# Mutating an antibody Fv against an EVE domain-containing protein

The target is an EVE domain-containing protein from Streptococcaceae.

Target sequence: MSIFYVFQRKAYVEELKDGFVLSPKLIKSKHQNIGFSIMTKIKKGDFIIHHCNREIKAISITKSDCYDSTRTAYKMENVSSWNNDDYRVDIDYMVLDTPVKLADHKYWLQEHYSEDSVFTKNGTGKQQYMCTIVEHHALNLTIQE

Starting Fv, numbered sequentially along each chain: VH: QVQLVQSGAEVKKPGSSVKVSCKASGYTLSKQLLHWVRQAPGQGLEWIGYIYAFKKSIEYNQKFKDKATITADESTNTAYMELSSLRSEDTAVYYCARSPFIFRYWGQGTLVTVSS VL: DIQMTQSPSTLSASVGDRVTITCSASSSKNFLHWYQQKPGKAPKLLIYTASSLLSGVPARFSGSGSGTEFTLTISSLQPDDFATYYCHQYYGLLVTFGQGTKVEVK

The predicted pose of the binder on its target:
Amino acid sequence: MSIFYVFQRKAYVEELKDGFVLSPKLIKSKHQNIGFSIMTKIKKGDFIIHHCNREIKAISITKSDCYDSTRTAYKMENVSSWNNDDYRVDIDYMVLDTPVKLADHKYWLQEHYSEDSVFTKNGTGKQQYMCTIVEHHALNLTIQE
Amino acid sequence: QVQLVQSGAEVKKPGSSVKVSCKASGYTLSKQLLHWVRQAPGQGLEWIGYIYAFKKSIEYNQKFKDKATITADESTNTAYMELSSLRSEDTAVYYCARSPFIFRYWGQGTLVTVSS
Amino acid sequence: DIQMTQSPSTLSASVGDRVTITCSASSSKNFLHWYQQKPGKAPKLLIYTASSLLSGVPARFSGSGSGTEFTLTISSLQPDDFATYYCHQYYGLLVTFGQGTKVEVK
């Protein structure tokens, strides 16, 4: 069992409603992106923490391994000129009653820095779509849920 | 604030069924995972399954797949677990519990006794 | 399935004793949690992610370990600490508990 952390823009809220996360396999230049390739490590029964607009908004349990899909039904847009060849994971998600404001946890994240986690030494997120997160970070940020 | 309150103890005969309730307050039950866990007398905890009522998604421990039926009623903020074809080995305390990662909030437990 | 083994199954101790309980998993990451259960009561979370105390848990409780071996320690046992203790982790969509360790009056 692993825990992941996804940086979603507002448009990805529809993915939570429909019970999946989706990423392209390649960026516009046809190079592999680390944040997209991490999708392939996701297995059924993993957890995903959902970040939007500087807050943790939801936590999900995965209902599938990562599989190949297309973006055709996902037209809200955050769809770009990417080649419509995507990774998909199905989820059951739990919207938090009180979103977690990451700014309130900045110093704690700095004190508990881990190179294996989504947060930098400055207590801010990495610049990628899907990240790994260490369990200690995931639980400490969300323990009230 | 968050509370889970379960229905009272039940005494049942072998072959019958029982439906245990778990009423949530302080949050919207359908938007969280609600788990069922049992504890036979003198034994440890066994996970039965969970419901995510918002998407009508249910997962079972394979051991209980043909024994337990988990449901929820969103209008009353209440989850249910029905146990069928009761046998003496189904005698246990049954708990509901909320996650996402850990079981921080538990119901008080419901004793189900199956005896002739 | 993943099996979690606690040791000892029962431990007799006196107030003031240092108590140590171990939990072994056959396959694990560091996602292990400790619960306390008193007779007739639901379990209560004490420690999450092996070593983090839940707010309001007395400082005499501590957790340690990683990989497949984990320890719960009570530095000076108090009357309120006579209870059964369980370790807990996830395996896929499955939830697993240790078989429990009962700490009882010597």
């Amino acid at each position: 069992m692993s825990i992941f952390y996804v940086f979603q823009r507002k448009a990805y809220v529809e993915e939570l409603k429909d019970g999946f996360v989706l990423s392209p396999k390649l960026i516009k230049s046809k190079h592999q992106n680390i944040g997209f390739s991490i999708m392939t490590k996701i297995k059924k029964g993993d957890f995903i923490i959902h970040h939007c607009n500087r807050e943790i908004k939801a936590i999900s349990i995965t209902k599938s391994d990562c599989y190949d899909s297309t973006r055709t039904a996902y037209k809200m847009e955050n769809v770009s000129s990417w080649n419509n060849d995507d990774y998909r994971v199905d989820i059951d998600y739990m919207v938090l009653d009180t979103p977690v404001k990451l700014a309130d946890h900045k110093y704690w994240l700095q004190e508990h820095y881990s190179e294996d986690s989504v947060f930098t030494k400055n207590g801010t997120g990495k610049q990628q779509y899907m990240c790994t997160i260490v369990e200690h970070h995931a639980l400490n940020l969300t323990i009230q849920e | 604030q968050v509370q889970l309150v379960q229905s009272g103890a039940e005494v049942k005969k072998p072959g019958s069924s029982v439906k245990v309730s778990c009423k949530a307050s302080g949050y919207t039950l359908s938007k969280q995972l609600l788990h069922w866990v049992r504890q036979a007398p003198g034994q440890g905890l066994e996970w039965i399954g969970y419901i995510y009522a918002f998407k009508k998604s249910i997962e079972y421990n394979q051991k209980f797949k043909d024994k337990a039926t988990i449901t929820a009623d969103e209008s009353t903020n209440t989850a249910y677990m029905e146990l069928s074809s009761l046998r003496s080995e189904d005698t246990a305390v049954y708990y509901c519990a909320r996650s996402p990662f850990i079981f921080r909030y538990w119901g008080q437990g419901t004793l189900v006794t199956v005896s002739s | 399935d993943i099996q979690m083994t606690q040791s000892p199954s029962t431990l007799s101790a006196s107030v003031g004793d240092r108590v140590t309980i171990t939990c072994s998993a056959s396959s694990s990451k560091n996602f292990l949690h400790w619960y306390q259960q008193k007779p007739g009561k639901a379990p209560k979370l004490l420690i999450y992610t092996a070593s983090s105390l839940l707010s309001g848990v007395p400082a005499r409780f501590s957790g340690s370990g990683s990989g497949t071996e984990f320890t719960l320690t009570i530095s000076s046992l108090q009357p309120d600490d006579f209870a059964t203790y369980y370790c807990h982790q996830y395996y896929g969509l499955l939830v697993t508990f240790g078989q429990g360790t009962k700490v009882e009056v010597k």

All structures and outcomes here are computed, so they are plausible predictions that no measurement has verified.

## Step 1: VH E to Q at position 59

With this mutation, would the binder be expected to hold the target more firmly? No, less firmly.

VH E59, in CDR-H2, forms a salt bridge with target K63. Glutamine is similar in size but neutral, and it only grazes that lysine, which also loses its hydrogen bond to VH Y50. The negative charge probably matters, and the parent sequence keeps it.

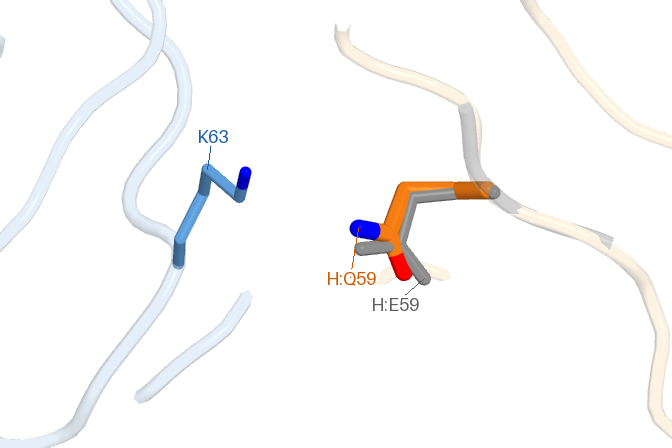
VH E to Q at position 59 beside target K63, with the old side chain gray, the new one orange and the target blue. Throughout, dashed lines are the polar contacts of just the one model drawn; a bond that most other predictions lack is treated as absent in the text.

## Step 2: VH Y to V at position 52

What does this mutation do to predicted binding? Nothing notable; it holds steady.

VH Y52, in CDR-H2, rests against target D92 and Y93 and hydrogen-bonds to the Y93 backbone. The smaller valine keeps only the D92 contact, and VH Y50 loses its bond to target K63. New packing between VH K31 and target V95 may compensate. The mutation is not kept.

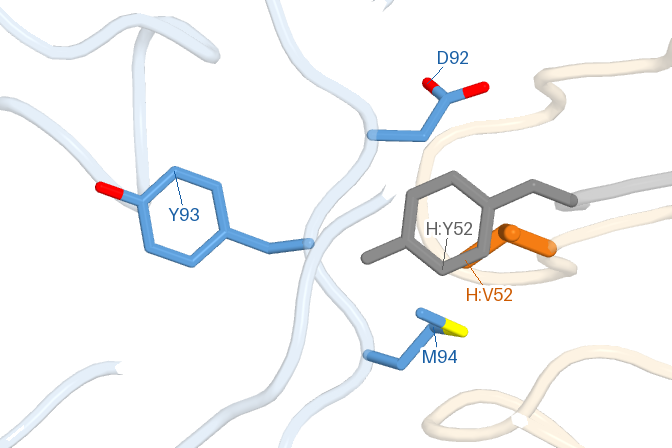
VH Y to V at position 52, with target D92, Y93 and M94.

## Step 3: VH R to S at position 98

Does the model favour this mutation or disfavour it? It disfavours it strongly.

VH R98, in CDR-H3, makes a salt bridge with target E145, which a short, neutral serine cannot reproduce. That is a possible cause, but the mutant cannot be placed reliably on the target, so its contacts are unknown. Arginine stays.

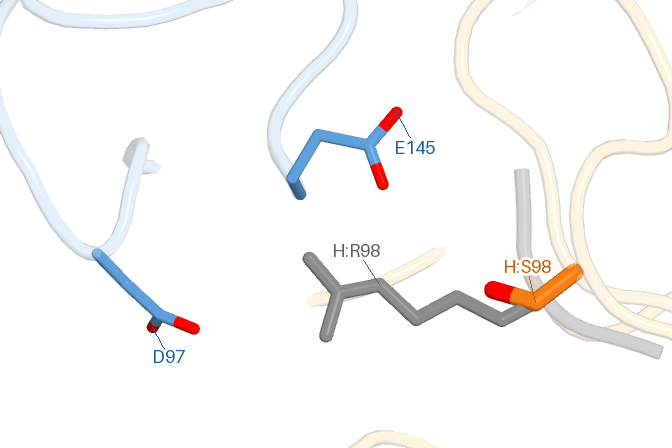
VH R to S at position 98, with target D97 and E145.

## Step 4: VH S to K at position 57

Would lysine here give a firmer predicted hold? No, a far weaker one.

VH S57, in CDR-H2, hydrogen-bonds to target K63 and D92. A long, positive side chain might crowd this spot and repel K63, though there is no trustworthy model of the mutant complex to confirm it. The parent sequence is unchanged.

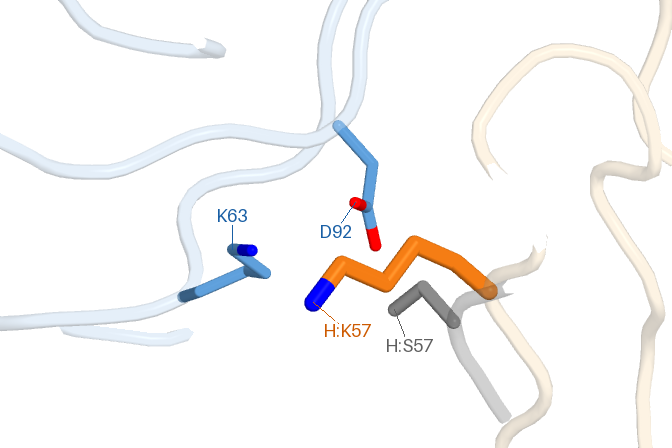
VH S to K at position 57, with target K63 and D92.

## Step 5: VH L to F at position 33 and E to G at position 59

What does this pair do to computed binding? It weakens it greatly.

VH L33, in CDR-H1, lies against target M94, while VH E59 pairs with target K63. Phenylalanine adds bulk, and glycine removes the charge. The resulting pose is too uncertain to interpret, and neither mutation can be blamed alone. Both are dropped.

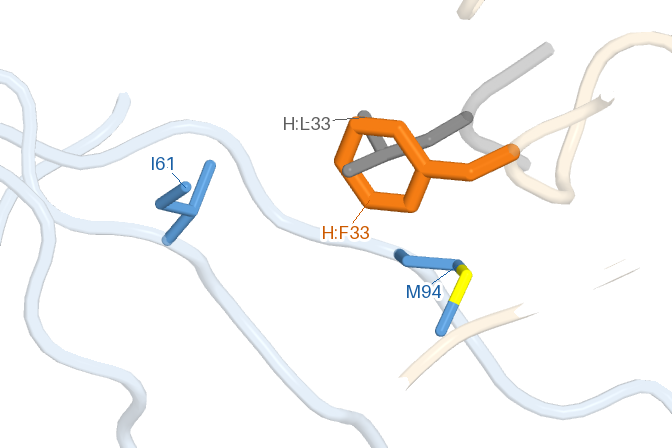
VH L to F at position 33, with target I61 and M94.

## Step 6: VL L to F at position 93

Is this mutation predicted to favour binding or disfavour it? Neither, it seems.

At this CDR-L3 position, leucine and phenylalanine both meet target K44, G45 and I61, so the larger ring appears tolerated without adding anything. Elsewhere, VH R104 loses a hydrogen bond to target Q144. Leucine remains.

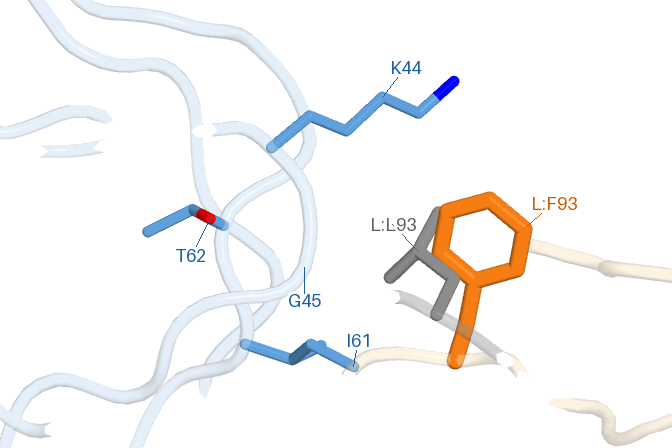
VL L to F at position 93, with target K44, G45, I61 and T62.

## Step 7: VL F to L at position 31

Would the modelled binder grip more firmly with leucine here? No, about as firmly as before.

VL F31, in CDR-L1, contacts target M1, I3, E135 and L139, and its backbone hydrogen-bonds to E135. Leucine preserves all of this except the L139 contact, suggesting that a smaller hydrophobic side chain suffices. The parent sequence retains phenylalanine.

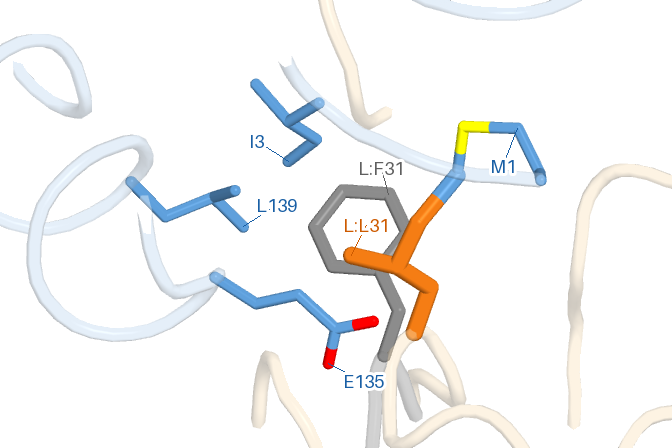
VL F to L at position 31, with target M1, I3, E135 and L139.

## Step 8: VH Y to F at position 52

What is this mutation expected to do to binding? It strengthens it.

Without its hydroxyl, the ring gives up its hydrogen bond and packing with target Y93 and lies against target D92 and M94. VH P100 also gains contact with target F47. Since valine lost the same bond harmlessly, the bond seems dispensable, and a nonpolar ring reaching M94 may be the advantage. The mutation enters the parent sequence.

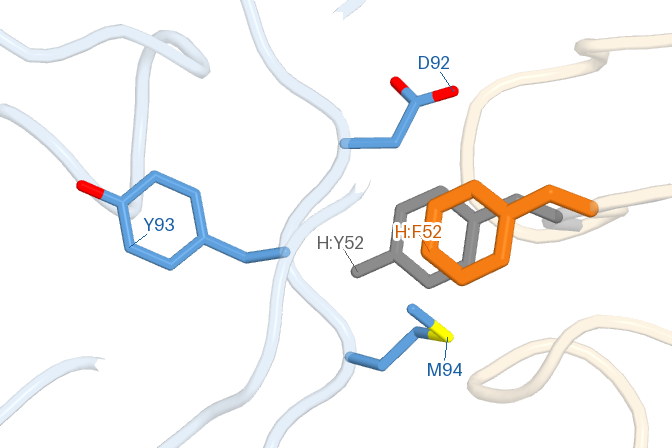
VH Y to F at position 52, with target D92, Y93 and M94.

## Step 9: VH F to Y at position 101 and VL H to F at position 33

Do the predictions favour this pair or disfavour it? They disfavour it.

VH F101, in CDR-H3, sits among target I3, F47, I49, I59 and L139. Tyrosine adds a hydrogen bond to target T142 but loses I49. VL position 33, in CDR-L1, only brushes target L139 with either residue.

VH R98 gains a salt bridge to target D97, while VH Y50, P100 and R104 lose contacts with target I61, F47 and I143, respectively. A hydroxyl may suit the hydrophobic pocket poorly, but this step cannot separate the mutations. Neither is kept.

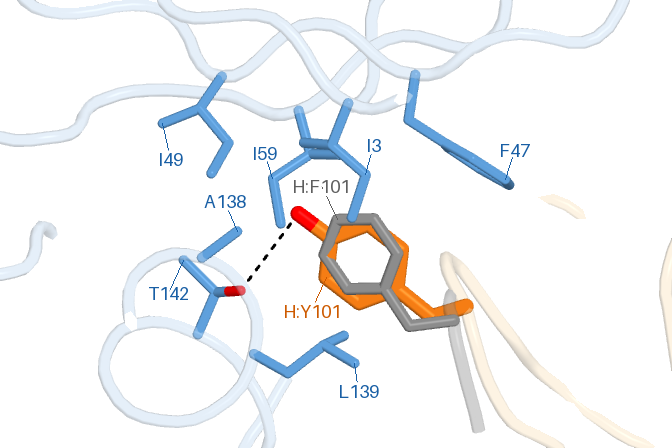
VH F to Y at position 101, with target I3, F47, I49, I59, A138, L139 and T142.

## Step 10: VH Y to R at position 50

Would arginine here be predicted to tighten the hold? No, it loosens it.

In the parent sequence, VH Y50 of CDR-H2 leans on target I61. Arginine scarcely reaches I61, and VH S57 loses its bond to target K63. A new bond from VL N30 to the target M1 backbone accompanies these losses. A ring probably suits I61 better than a positive charge near K63, and tyrosine stays.

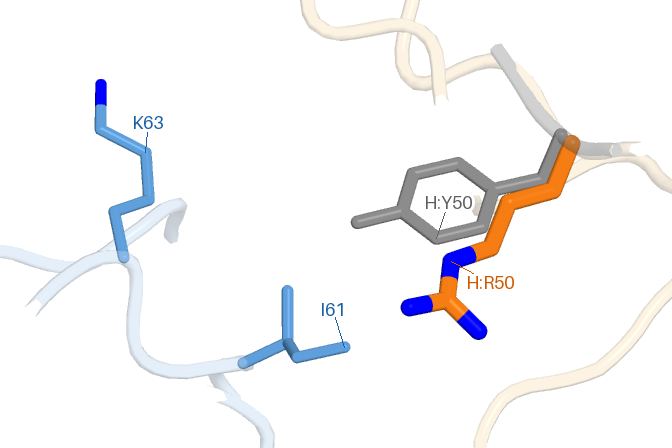
VH Y to R at position 50, with target I61 and K63.

## Step 11: VH P to R at position 100

How does modelled binding respond to this mutation? It grows stronger.

VH P100, in CDR-H3, touches target F47, I59 and M94. Arginine gives up F47, keeps the other two and extends to target E145, hydrogen-bonding to its backbone. Its long stem plausibly supplies packing while its tip finds a polar partner. Although VH S57 loses its bond to target K63, the mutation is carried forward.

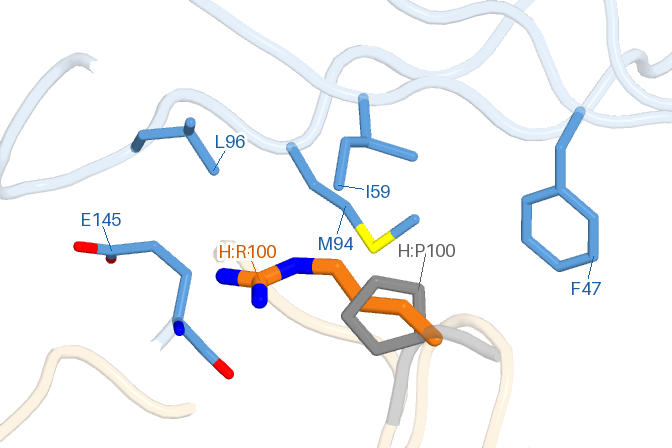
VH P to R at position 100, with target F47, I59, M94, L96 and E145.

## Step 12: VH Q to Y at position 32 and K to T at position 55

Is this pair expected to favour binding or disfavour it? It favours it.

In CDR-H1, VH Q32 only skims target M94 and V95, whereas tyrosine rests on target E145. In CDR-H2, threonine trades the lysine's hydrogen bond to the target K17 backbone for one to target D92, against which both pack.

VH K31 gains a salt bridge with target D97, and VH R100 shifts its bond from the backbone of target E145 to that of V95. Either mutation or both could be responsible, and both join the parent sequence.

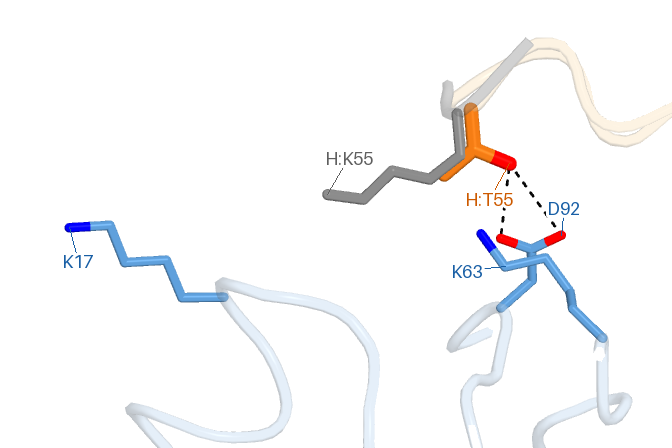
VH K to T at position 55, with target K17, K63 and D92.

## Step 13: VL N to S at position 30

With serine here, would the computed hold be firmer? Yes, it would.

VL N30, in CDR-L1, hydrogen-bonds to target E135 and the M1 backbone, while serine hardly touches either. However, VL F31 gains packing against target M1 and I3, and VH R100 against target L96. The smaller residue may let its neighbour settle, although losses elsewhere, including VH I102 against target L139, leave the explanation incomplete. Serine is kept.

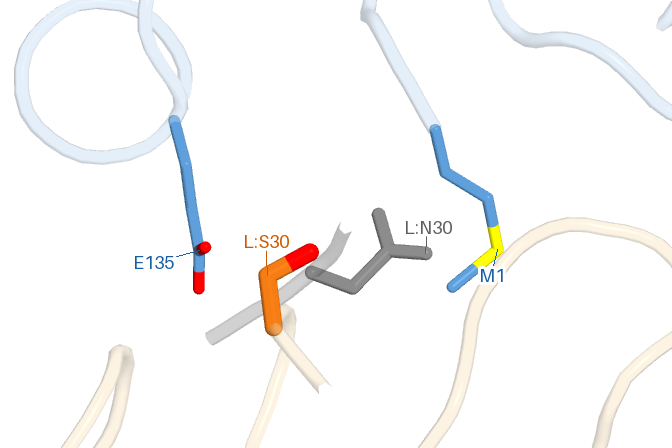
VL N to S at position 30, with target M1 and E135.

## Step 14: VH S to Y at position 99

What does this mutation do to predicted binding? It weakens it.

VH S99, in CDR-H3, makes only a glancing contact with target M94. Tyrosine reaches target F47, but VH R100 loses its contacts with target V95 and L96, and VH Y32 its bond to the target E145 backbone. The added bulk probably displaces useful neighbours. Serine remains.

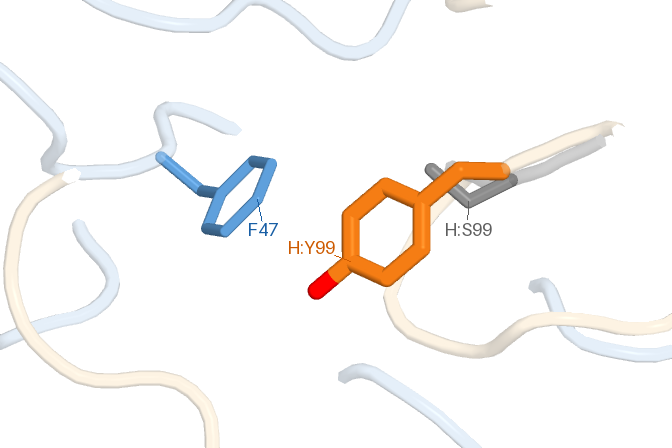
VH S to Y at position 99, with target F47.

## Step 15: VL Y to E at position 91

Does this mutation favour modelled binding or disfavour it? It disfavours it.

VL Y91, in CDR-L3, nestles against target M1, S2, D46 and F47, hydrogen-bonding to D46 and to the S2 and F47 backbones. Glutamate retains just a faint contact with M1. It lacks the ring's broad surface and may be repelled by D46. The parent sequence keeps tyrosine.

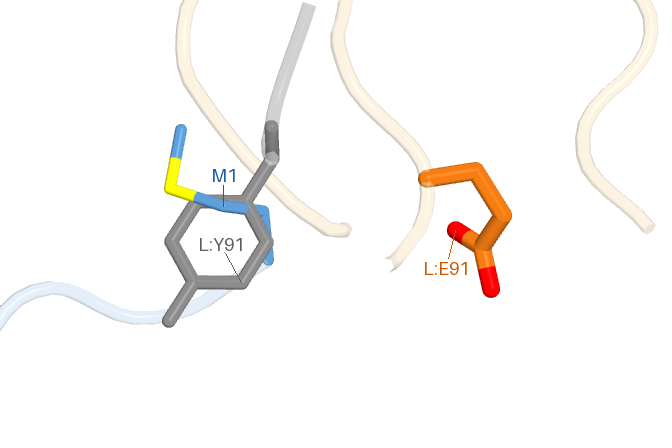
VL Y to E at position 91 near target M1, with the old binder laid onto the new pose.

## The resulting design

The best design is the parent sequence from step 13, predicted to bind far better than the start. In VH it carries Q to Y at position 32, Y to F at position 52, K to T at position 55 and P to R at position 100. In VL it carries N to S at position 30.

Final Fv: VH: QVQLVQSGAEVKKPGSSVKVSCKASGYTLSKYLLHWVRQAPGQGLEWIGYIFAFTKSIEYNQKFKDKATITADESTNTAYMELSSLRSEDTAVYYCARSRFIFRYWGQGTLVTVSS VL: DIQMTQSPSTLSASVGDRVTITCSASSSKSFLHWYQQKPGKAPKLLIYTASSLLSGVPARFSGSGSGTEFTLTISSLQPDDFATYYCHQYYGLLVTFGQGTKVEVK

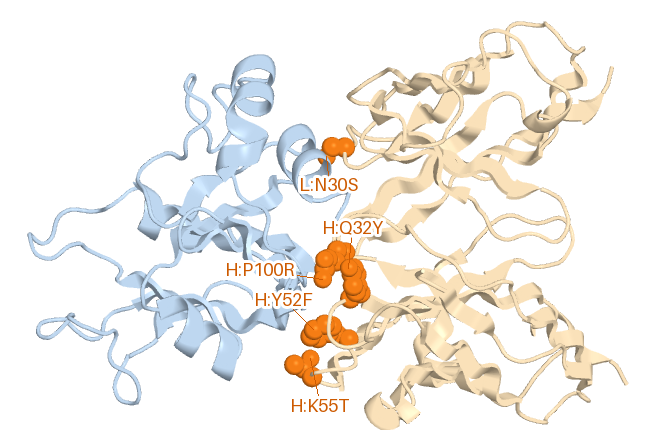
The whole final complex, with the target pale blue, the binder pale orange and side chains that differ from the start as orange spheres.

## What this target wants from a binder

The predictions favour a hydrophobic centre: VH F101 among target I3, F47, I49, I59 and L139, VH Y50 on target I61, and VH F52 against target M94. VL Y91 and VH R100 combine packing with hydrogen bonds to the target backbone. VL positions 31 and 93 accept either leucine or phenylalanine.

Around that centre, they favour keeping the charges of VH R98 and E59, although E59 ends up paired with target K44 instead of K63. Small serines are preferred at VH positions 57 and 99 and VL position 30, and VH Y32 and T55 are favoured as a pair.

They argue against positive side chains at VH positions 50 and 57, a bulky ring at VH position 99 and an acid at VL position 91. Hydrogen bonds alone are a poor guide, since predicted binding improves when those of VH Y52 and VL N30 give way and nearby packing changes.